The target is a cell envelope integrity TolA C-terminal domain-containing protein from Serratia.

Target sequence: MAATQLSYPERVHNAVSRELRSPEHARGQRCTISIRLRPDGKLASSKIVRGDAPLCAAASAAVQHAQFPPMANATEYALFNAVVLDFVP

Starting nanobody, numbered sequentially along the chain: EVQLVESGGGLVQAGGFLRLSCELRGSIDDNYVVAWFRQAPGKEREFVAGMYRDTPIGEFVKGRFTISRDNAKSTVYLQMSSLKPEDTAIYFCARFRKGRISISGRGEVYWGRGTQVTVSS

Modelled complex:
Amino acid sequence: MAATQLSYPERVHNAVSRELRSPEHARGQRCTISIRLRPDGKLASSKIVRGDAPLCAAASAAVQHAQFPPMANATEYALFNAVVLDFVP
Amino acid sequence: EVQLVESGGGLVQAGGFLRLSCELRGSIDDNYVVAWFRQAPGKEREFVAGMYRDTPIGEFVKGRFTISRDNAKSTVYLQMSSLKPEDTAIYFCARFRKGRISISGRGEVYWGRGTQVTVSS
């Protein structure tokens, strides 16, 4: 049995999810956040694109606290340096 | 339900070539990247090449690999040439949205089961 490793988008998903503390009654709320990542995984910028204020506050905090993995090569950077995150509790 | 089925792996001598196939079954649209990843023993899974609609994405292992698509067969191909022992890995096909990640649910990455490529010296 070979060990299964997560892809970069799965690791990003997990890094943010680990930090997310959804507000009470967040079901039905949405938030969209655009982020930019450096090749070393550090957050270069983030911006709330749209969404419900309570969820977006929590989502922004999660993004700021997340520890994103470094990118393995230039191609991975080209694919994942700019990502739109959809929060749909 | 989307399913990805890889084929075409095998044992080949260094300098040889292989063509890997990734057949997409189920509902298919143009809004996804179909990509090849590989994982050598003890290493992290790494991106190899991708296809968004009819456009290849990324750099292909120093020009030795090319990616193409046959829409009639719902299949994406990875043509590998000048193979080296360091290319030995399990090659996985994946499908994911271009530039988007869903946080509150499971990610939208669909993986195939993988196909083994072994390059002997």
């Amino acid at each position: 049995m070979a060990a299964t490793q997560l892809s970069y988008p799965e690791r990003v998903h997990n890094a943010v999810s680990r930090e997310l503390r959804s507000p009470e009654h967040a079901r039905g709320q949405r938030c969209t956040i655009s982020i930019r990542l450096r090749p070393d995984g550090k957050l270069a910028s983030s911006k709330i694109v749209r969404g419900d204020a309570p969820l977006c506050a929590a989502a922004s905090a999660a993004v700021q606290h997340a520890q994103f993995p470094p990118m393995a090569n230039a191609t991975e950077y080209a694919l994942f340096n700019a990502v739109v995150l959809d929060f749909v509790p | 339900e989307v399913q990805l089925v890889e084929s075409g792996g095998g044992l080949v001598q260094a300098g040889g070539f292989l063509r890997l196939s990734c057949e997409l079954r189920g509902s298919i649209d143009d809004n996804y990247v179909v990509a090849w990843f590989r994982q050598a023993p003890g290493k992290e899974r790494e991106f190899v090449a991708g296809m968004y609609r009819d456009t290849p994405i990324g750099e292909f292992v120093k020009g030795r690999f090319t990616i193409s698509r046959d829409n009639a067969k719902s299949t994406v191909y990875l043509q590998m040439s000048s193979l080296k022992p360091e290319d030995t890995a399990i090659y996985f096909c994946a499908r994911f949205r271009k530039g988007r990640i869903s946080i509150s649910g499971r990610g939208e990455v669909y993986w195939g089961r993988g196909t083994q490529v072994t390059v002997s010296s």

All structures and binding effects described here are predicted by computation, and none has been measured.

The first candidate carries I57->Y in the binder's CDR2, where isoleucine rests against target L79. It ranks higher than the starting nanobody and becomes the working design. Tyrosine keeps L79 and also reaches target A78, while binder F96 gains contact with target P9. The larger ring probably covers more of this nonpolar helical surface.

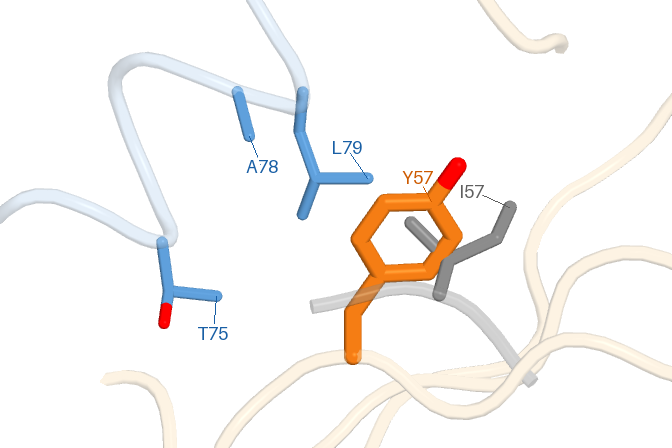
I57->Y beside target T75, A78 and L79, with the old side chain gray, the new one orange and target residues blue. Throughout, dashed lines are the polar contacts of just the one model drawn; some don't hold up in repeat predictions, and the text doesn't count them.

G99->V changes a CDR3 glycine whose backbone hydrogen-bonds to that of target V84. The candidate scores far below the working design and cannot be placed reliably on the target. Pairing with this target strand may require a backbone shape or close approach that suits glycine.

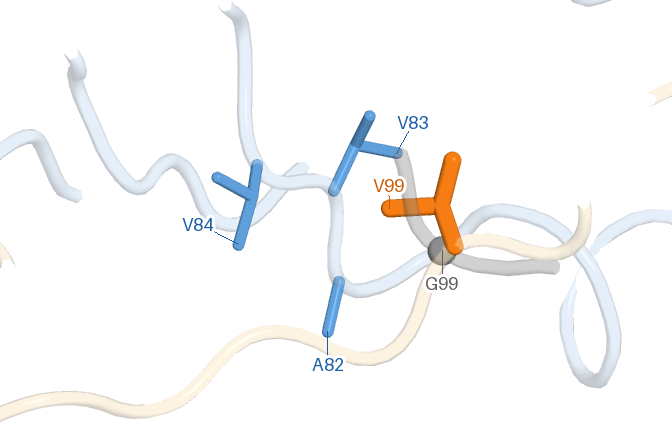
G99->V laid onto the earlier design's pose, near target A82, V83 and V84.

E108->N replaces a CDR3 glutamate that lies against target H13. The result is a better predicted binder, and the mutation is kept. Asparagine only grazes H13, which gains a hydrogen bond to the backbone of binder G105 and loses its packing with binder I103. Binder R45 also leaves target Q5. The shorter, neutral side chain may let the loop settle more favorably around H13.

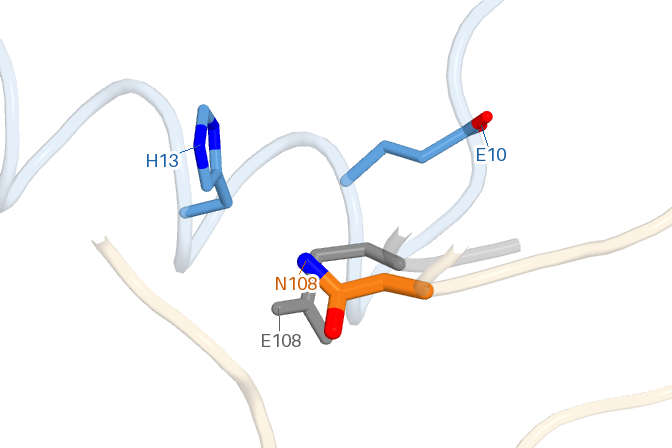
E108->N with target E10 and H13.

I101->S/I103->V alters two CDR3 residues that pair with the target backbone at V84 and D86. The I101 side chain meets target P9, V12, H13 and V83, and that of I103 meets V16, L85 and F87. This candidate ranks far lower, with no dependable pose. Loss of nonpolar bulk between the target's helix and strand is a likely cause, though neither mutation can be singled out.

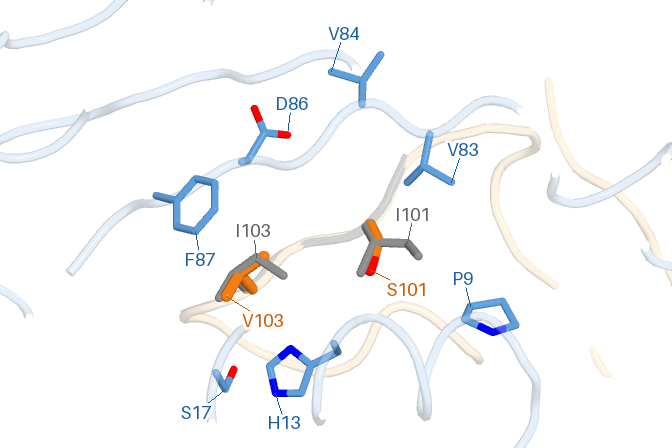
I101->S/I103->V with target P9, H13, S17, V83, V84, D86 and F87.

In CDR1, V33->L lengthens a residue that just brushes target L79. The candidate is expected to be a weaker binder. Leucine contacts target L79 and F80, but binder F96 loses F80, Y57 loses target A78, and G105 loses its bond to target H13. The added bulk appears to displace neighbors that already fit well.

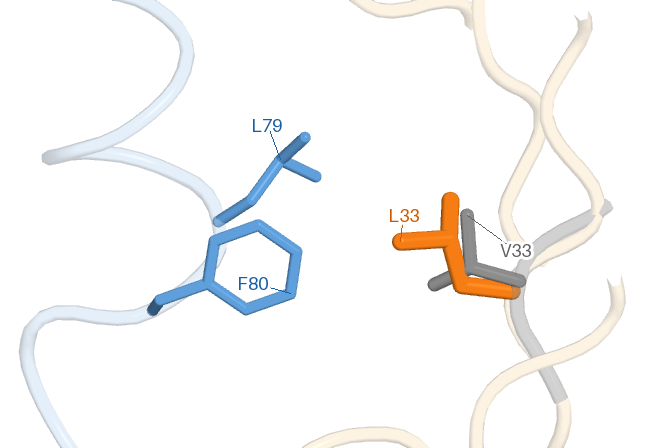
V33->L beside target L79 and F80.

I101->Y puts an aromatic ring where isoleucine touches target P9, V12, H13 and V83. It scores below the working design. Tyrosine preserves the backbone pairing but trades target H13 for L85, and the bond from binder G105 to H13 disappears. The site seems to suit isoleucine's compact, branched shape better than a long ring.

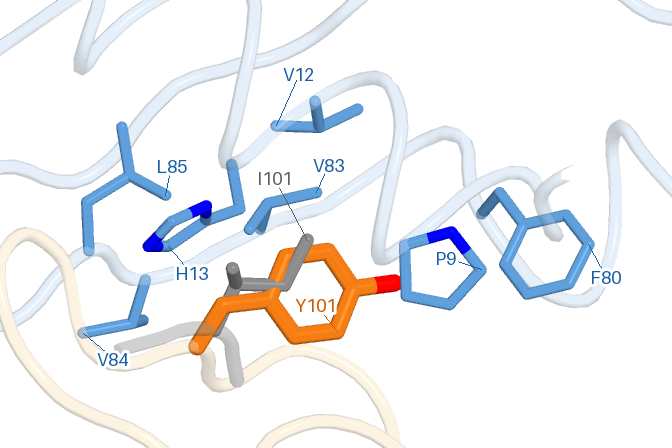
I101->Y among target P9, V12, H13, F80, V83, V84 and L85.

I101->A/S102->R shortens the same isoleucine and replaces a serine in marginal contact with target H13 and D86. This is a much poorer predicted binder. Alanine retains only the backbone bonds to target V84 and D86, while arginine reaches target V88. That added contact probably cannot offset the emptied hydrophobic site, although the two effects are not separated.

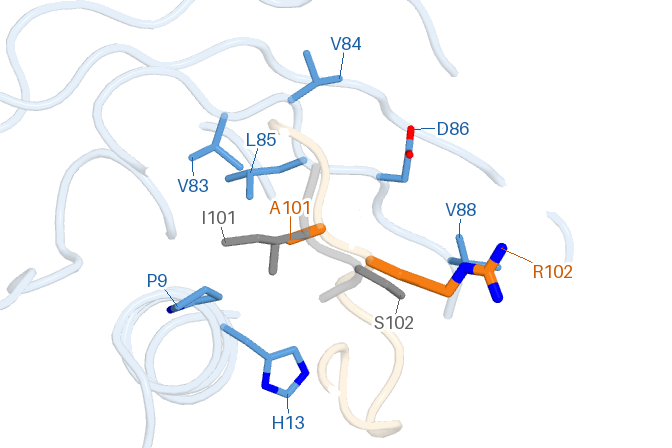
I101->A/S102->R with target P9, H13, V83 to D86, and V88.

G99->I places a branched side chain on the glycine paired with target V84. The candidate ranks far below the working design. The backbone bond survives, but binder I101 and G105 lose their contacts with target H13, and binder V109 loses target P9. Accommodating the side chain may pull CDR3 away from the target helix.

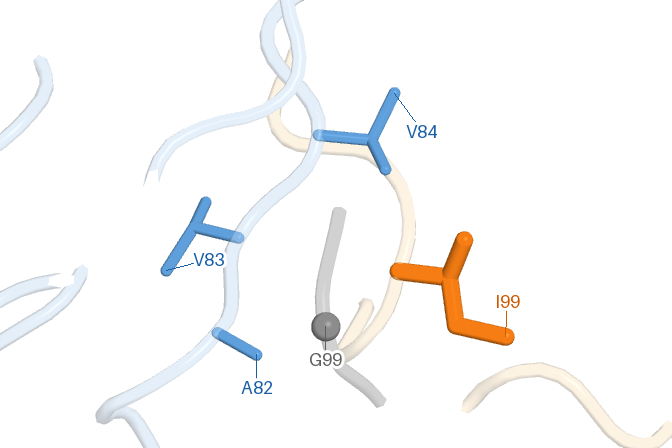
G99->I beside target A82, V83 and V84.

R100->M/I103->H replaces an arginine that lies on target V84 and forms a salt bridge with D86, along with the isoleucine against target V16, L85 and F87. A much weaker binder is expected, and the binding pose is uncertain. Removing the charge pair, placing a polar ring in a nonpolar site, or both could be responsible.

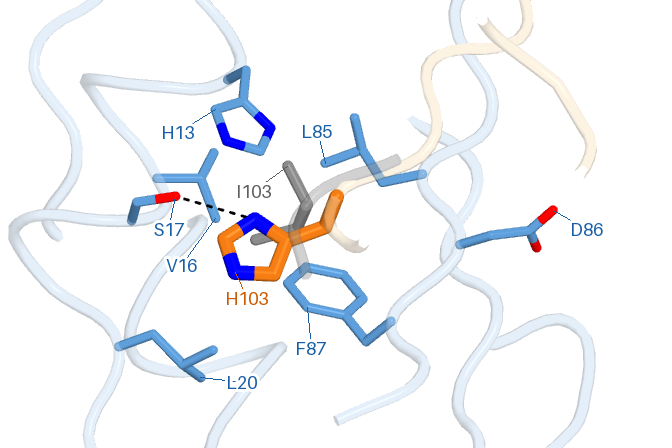
I103->H with target H13, V16, S17, L20, L85, D86 and F87.

G58->T/S102->N changes two lightly engaged residues, the glycine near target T75 and the serine near target H13 and D86. The candidate ranks about level with the working design and is not adopted. T58 makes a backbone hydrogen bond with T75, while N102 remains peripheral. The binder's framework gains contacts with target Q5, S7 and E10, but R100 loses its packing against D86, so the changes may cancel.

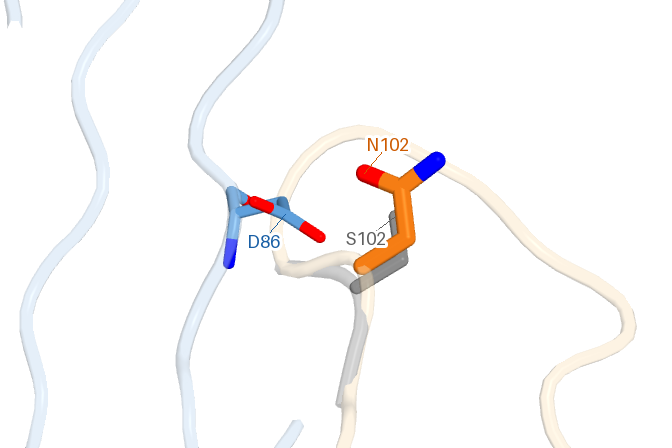
S102->N beside target D86.

V34->M/G107->S alters CDR1 and CDR3 positions that have no consistent contact with the target. It scores above the working design and takes its place. Neither new residue engages the target steadily, but binder I101 gains target L85, and I103 gains packing with target H13 and a backbone bond with V88. Binder G105 loses its bond to H13, and R100 its packing against D86, though the salt bridge stays. An indirect effect on loop shape is plausible, from either mutation or both.

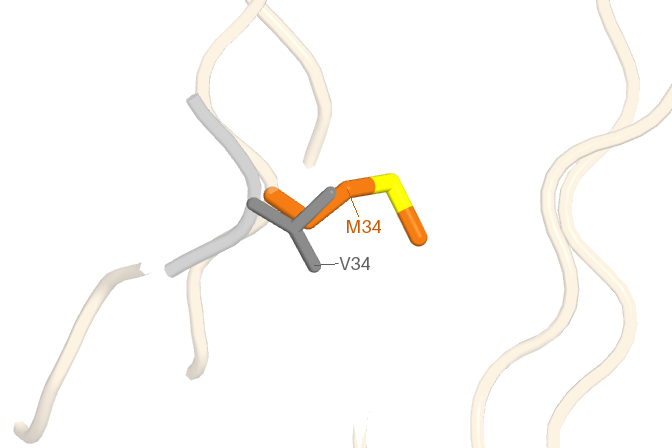
V34->M, with no target residue close enough to be drawn.

R100->Q neutralizes the arginine that contacts target V84 and bridges to D86, close to the target's positively charged R50. The outcome is a far poorer predicted binder. Glutamine only skims target V83, V84 and D86. The salt bridge and the long side chain's packing apparently outweigh any repulsion from R50.

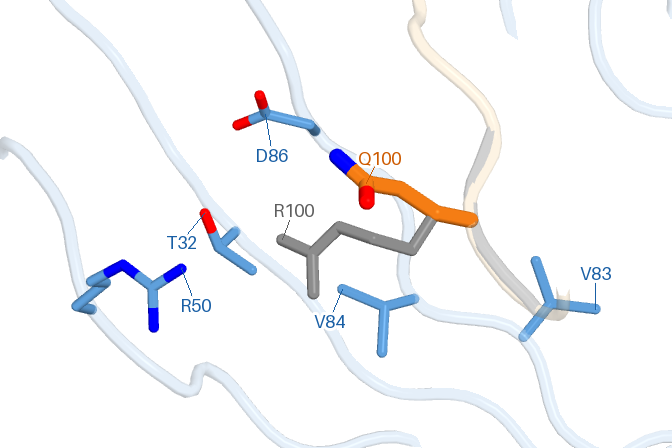
R100->Q with target T32, R50, V83, V84 and D86.

F96->V removes a CDR3 ring that touches target P9 and F80. This candidate ranks much lower. Valine contacts target S7 and P9 but not F80, while binder F47 and Y57 lose target L79 and A78, respectively. The ring's reach to F80 probably helps seat the binder against that helix.

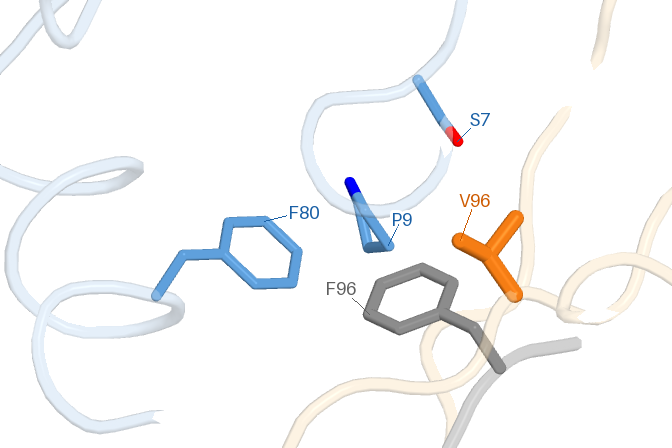
F96->V with target S7, P9 and F80.

Y57->S shrinks the CDR2 residue covering target A78 and L79. It scores far below the working design. Serine makes only glancing contact with target T75 and L79. The order of tyrosine, then isoleucine, then serine suggests that this patch rewards broad nonpolar coverage.

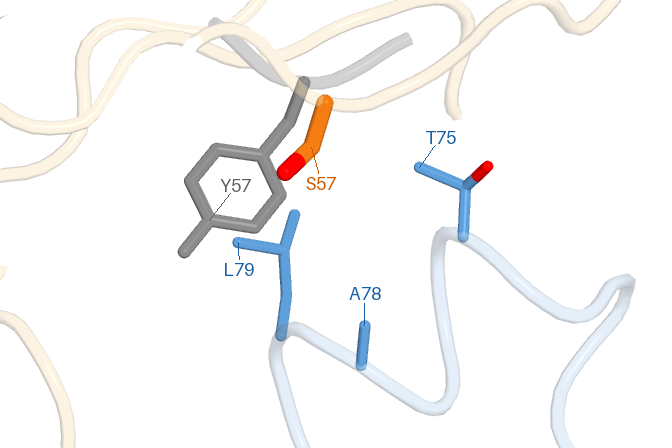
Y57->S beside target T75, A78 and L79.

I101->L/S102->G changes the isoleucine nestled among target P9, V12, H13, V83 and L85, and the serine at the edge of H13 and D86. The candidate is expected to be a much weaker binder. Leucine keeps these partners except H13, which also loses a backbone hydrogen bond with binder S104, and glycine stays peripheral. Farther away, binder F47 and Y57 lose target L79 and A78. Altered branching and a more flexible backbone are both possible causes.

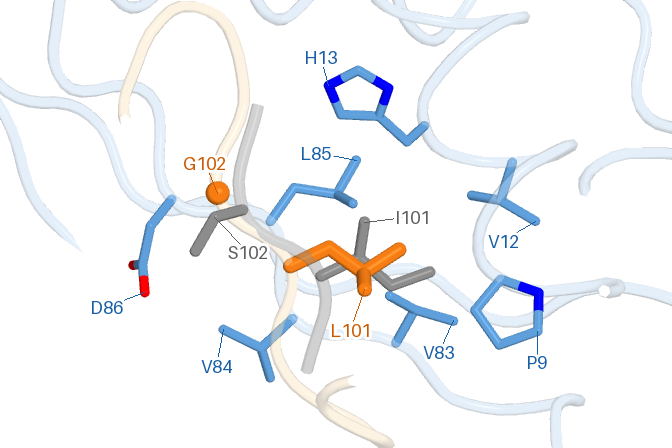
I101->L/S102->G with target P9, V12, H13 and V83 to D86.

F96->R puts a charge in place of the ring against target P9 and F80. The design ranks far lower. Arginine keeps P9 and forms a salt bridge with target E10, but F80 is lost and the pose shifts, moving binder F47 from target T75 and L79 to L6 and S7. The new charge pair seems a poor substitute for aromatic packing.

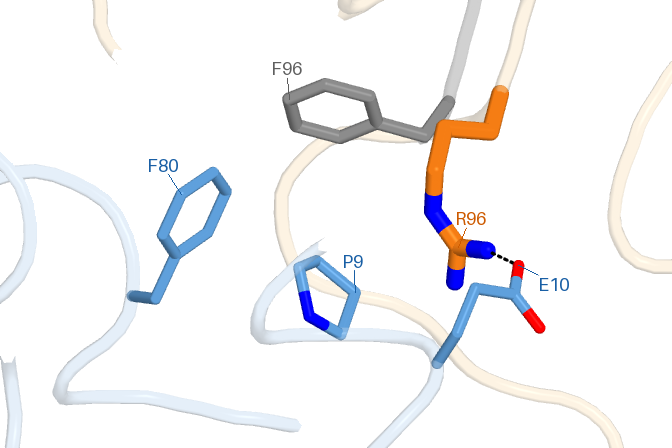
F96->R with target P9, E10 and F80.

I101->H/S102->R replaces the isoleucine spanning target P9, V12, H13, V83 and L85, together with its loosely engaged serine neighbor. It is a much poorer predicted binder. Histidine holds the backbone pairing but loses V12 and H13, while arginine touches target V88. A polar ring may fit this largely hydrophobic site badly, though arginine could also contribute.

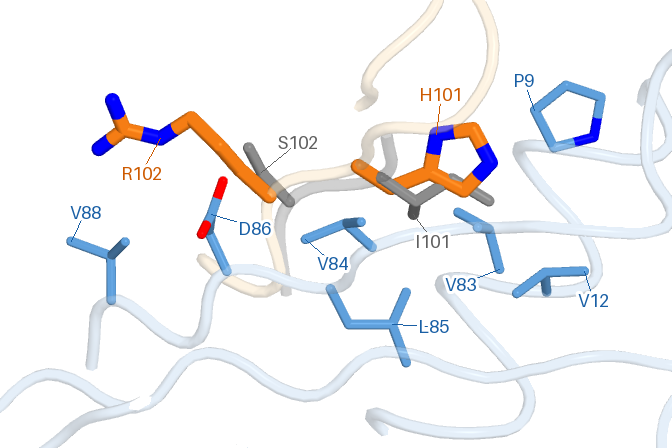
I101->H/S102->R with target P9, V12, V83 to D86, and V88.

G99->M/I103->S alters the glycine paired with target V84 and the isoleucine that contacts target H13, V16 and F87 while bonding to the backbone of D86 and V88. The candidate scores far lower and yields no trustworthy pose. Crowding at position 99 and lost hydrophobic packing at 103 could each disrupt the strand pairing.

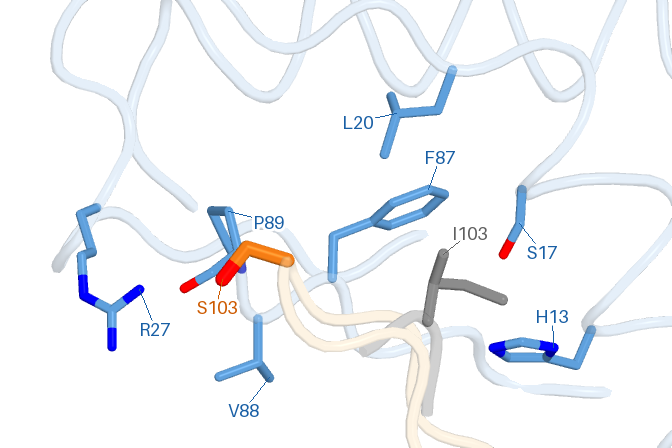
I103->S laid onto the earlier design's pose, near target H13, S17, L20, R27, F87, V88 and P89.

G99->I is tried again at the glycine bonded to target V84, now with binder M34 and S107 present. It ranks far below the working design, and this time its placement is unresolved. The repeated result suggests that bulk at this position is unfavorable in either background.

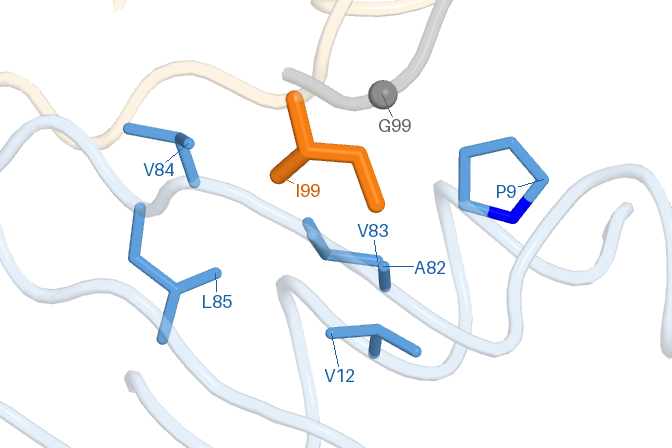
G99->I laid onto the earlier design's pose, near target P9, V12 and A82 to L85.

The best design overall carries V34->M/I57->Y/G107->S/E108->N. It ranks far higher than the starting nanobody, and its interface is predicted with confidence.

Final sequence: EVQLVESGGGLVQAGGFLRLSCELRGSIDDNYVMAWFRQAPGKEREFVAGMYRDTPYGEFVKGRFTISRDNAKSTVYLQMSSLKPEDTAIYFCARFRKGRISISGRSNVYWGRGTQVTVSS

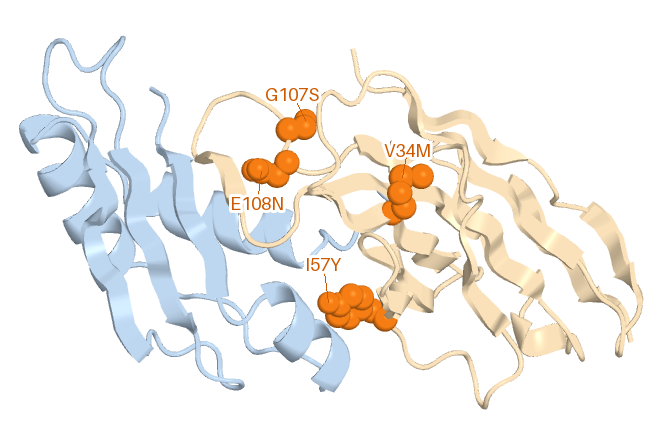
The final complex, with the target pale blue, the binder pale orange and side chains that differ from the start as orange spheres.

The predictions favor a binder whose CDR3 pairs backbone to backbone with target V84, D86 and V88. Along that stretch of the binder, they prefer glycine at 99, arginine at 100 for the salt bridge to D86, and isoleucines at 101 and 103 to fill the hydrophobic space between the target's strand and its helix around V12, H13 and V16. The target patch at A78, L79 and F80 favors aromatic cover from binder Y57 and F96, joined by framework F47. Near target H13, asparagine is preferred to glutamate at binder position 108, and M34 with S107 helps as a pair, apparently indirectly.

The predictions disfavor bulk at binder positions 99 and 33, small side chains at 57 and 96, arginine at 96, and loss of the charged R100. Every candidate that replaces I101 or I103 also ranks lower, although most carry a second mutation. In these candidates, new contacts at the edge of the interface do not make up for disturbing its core.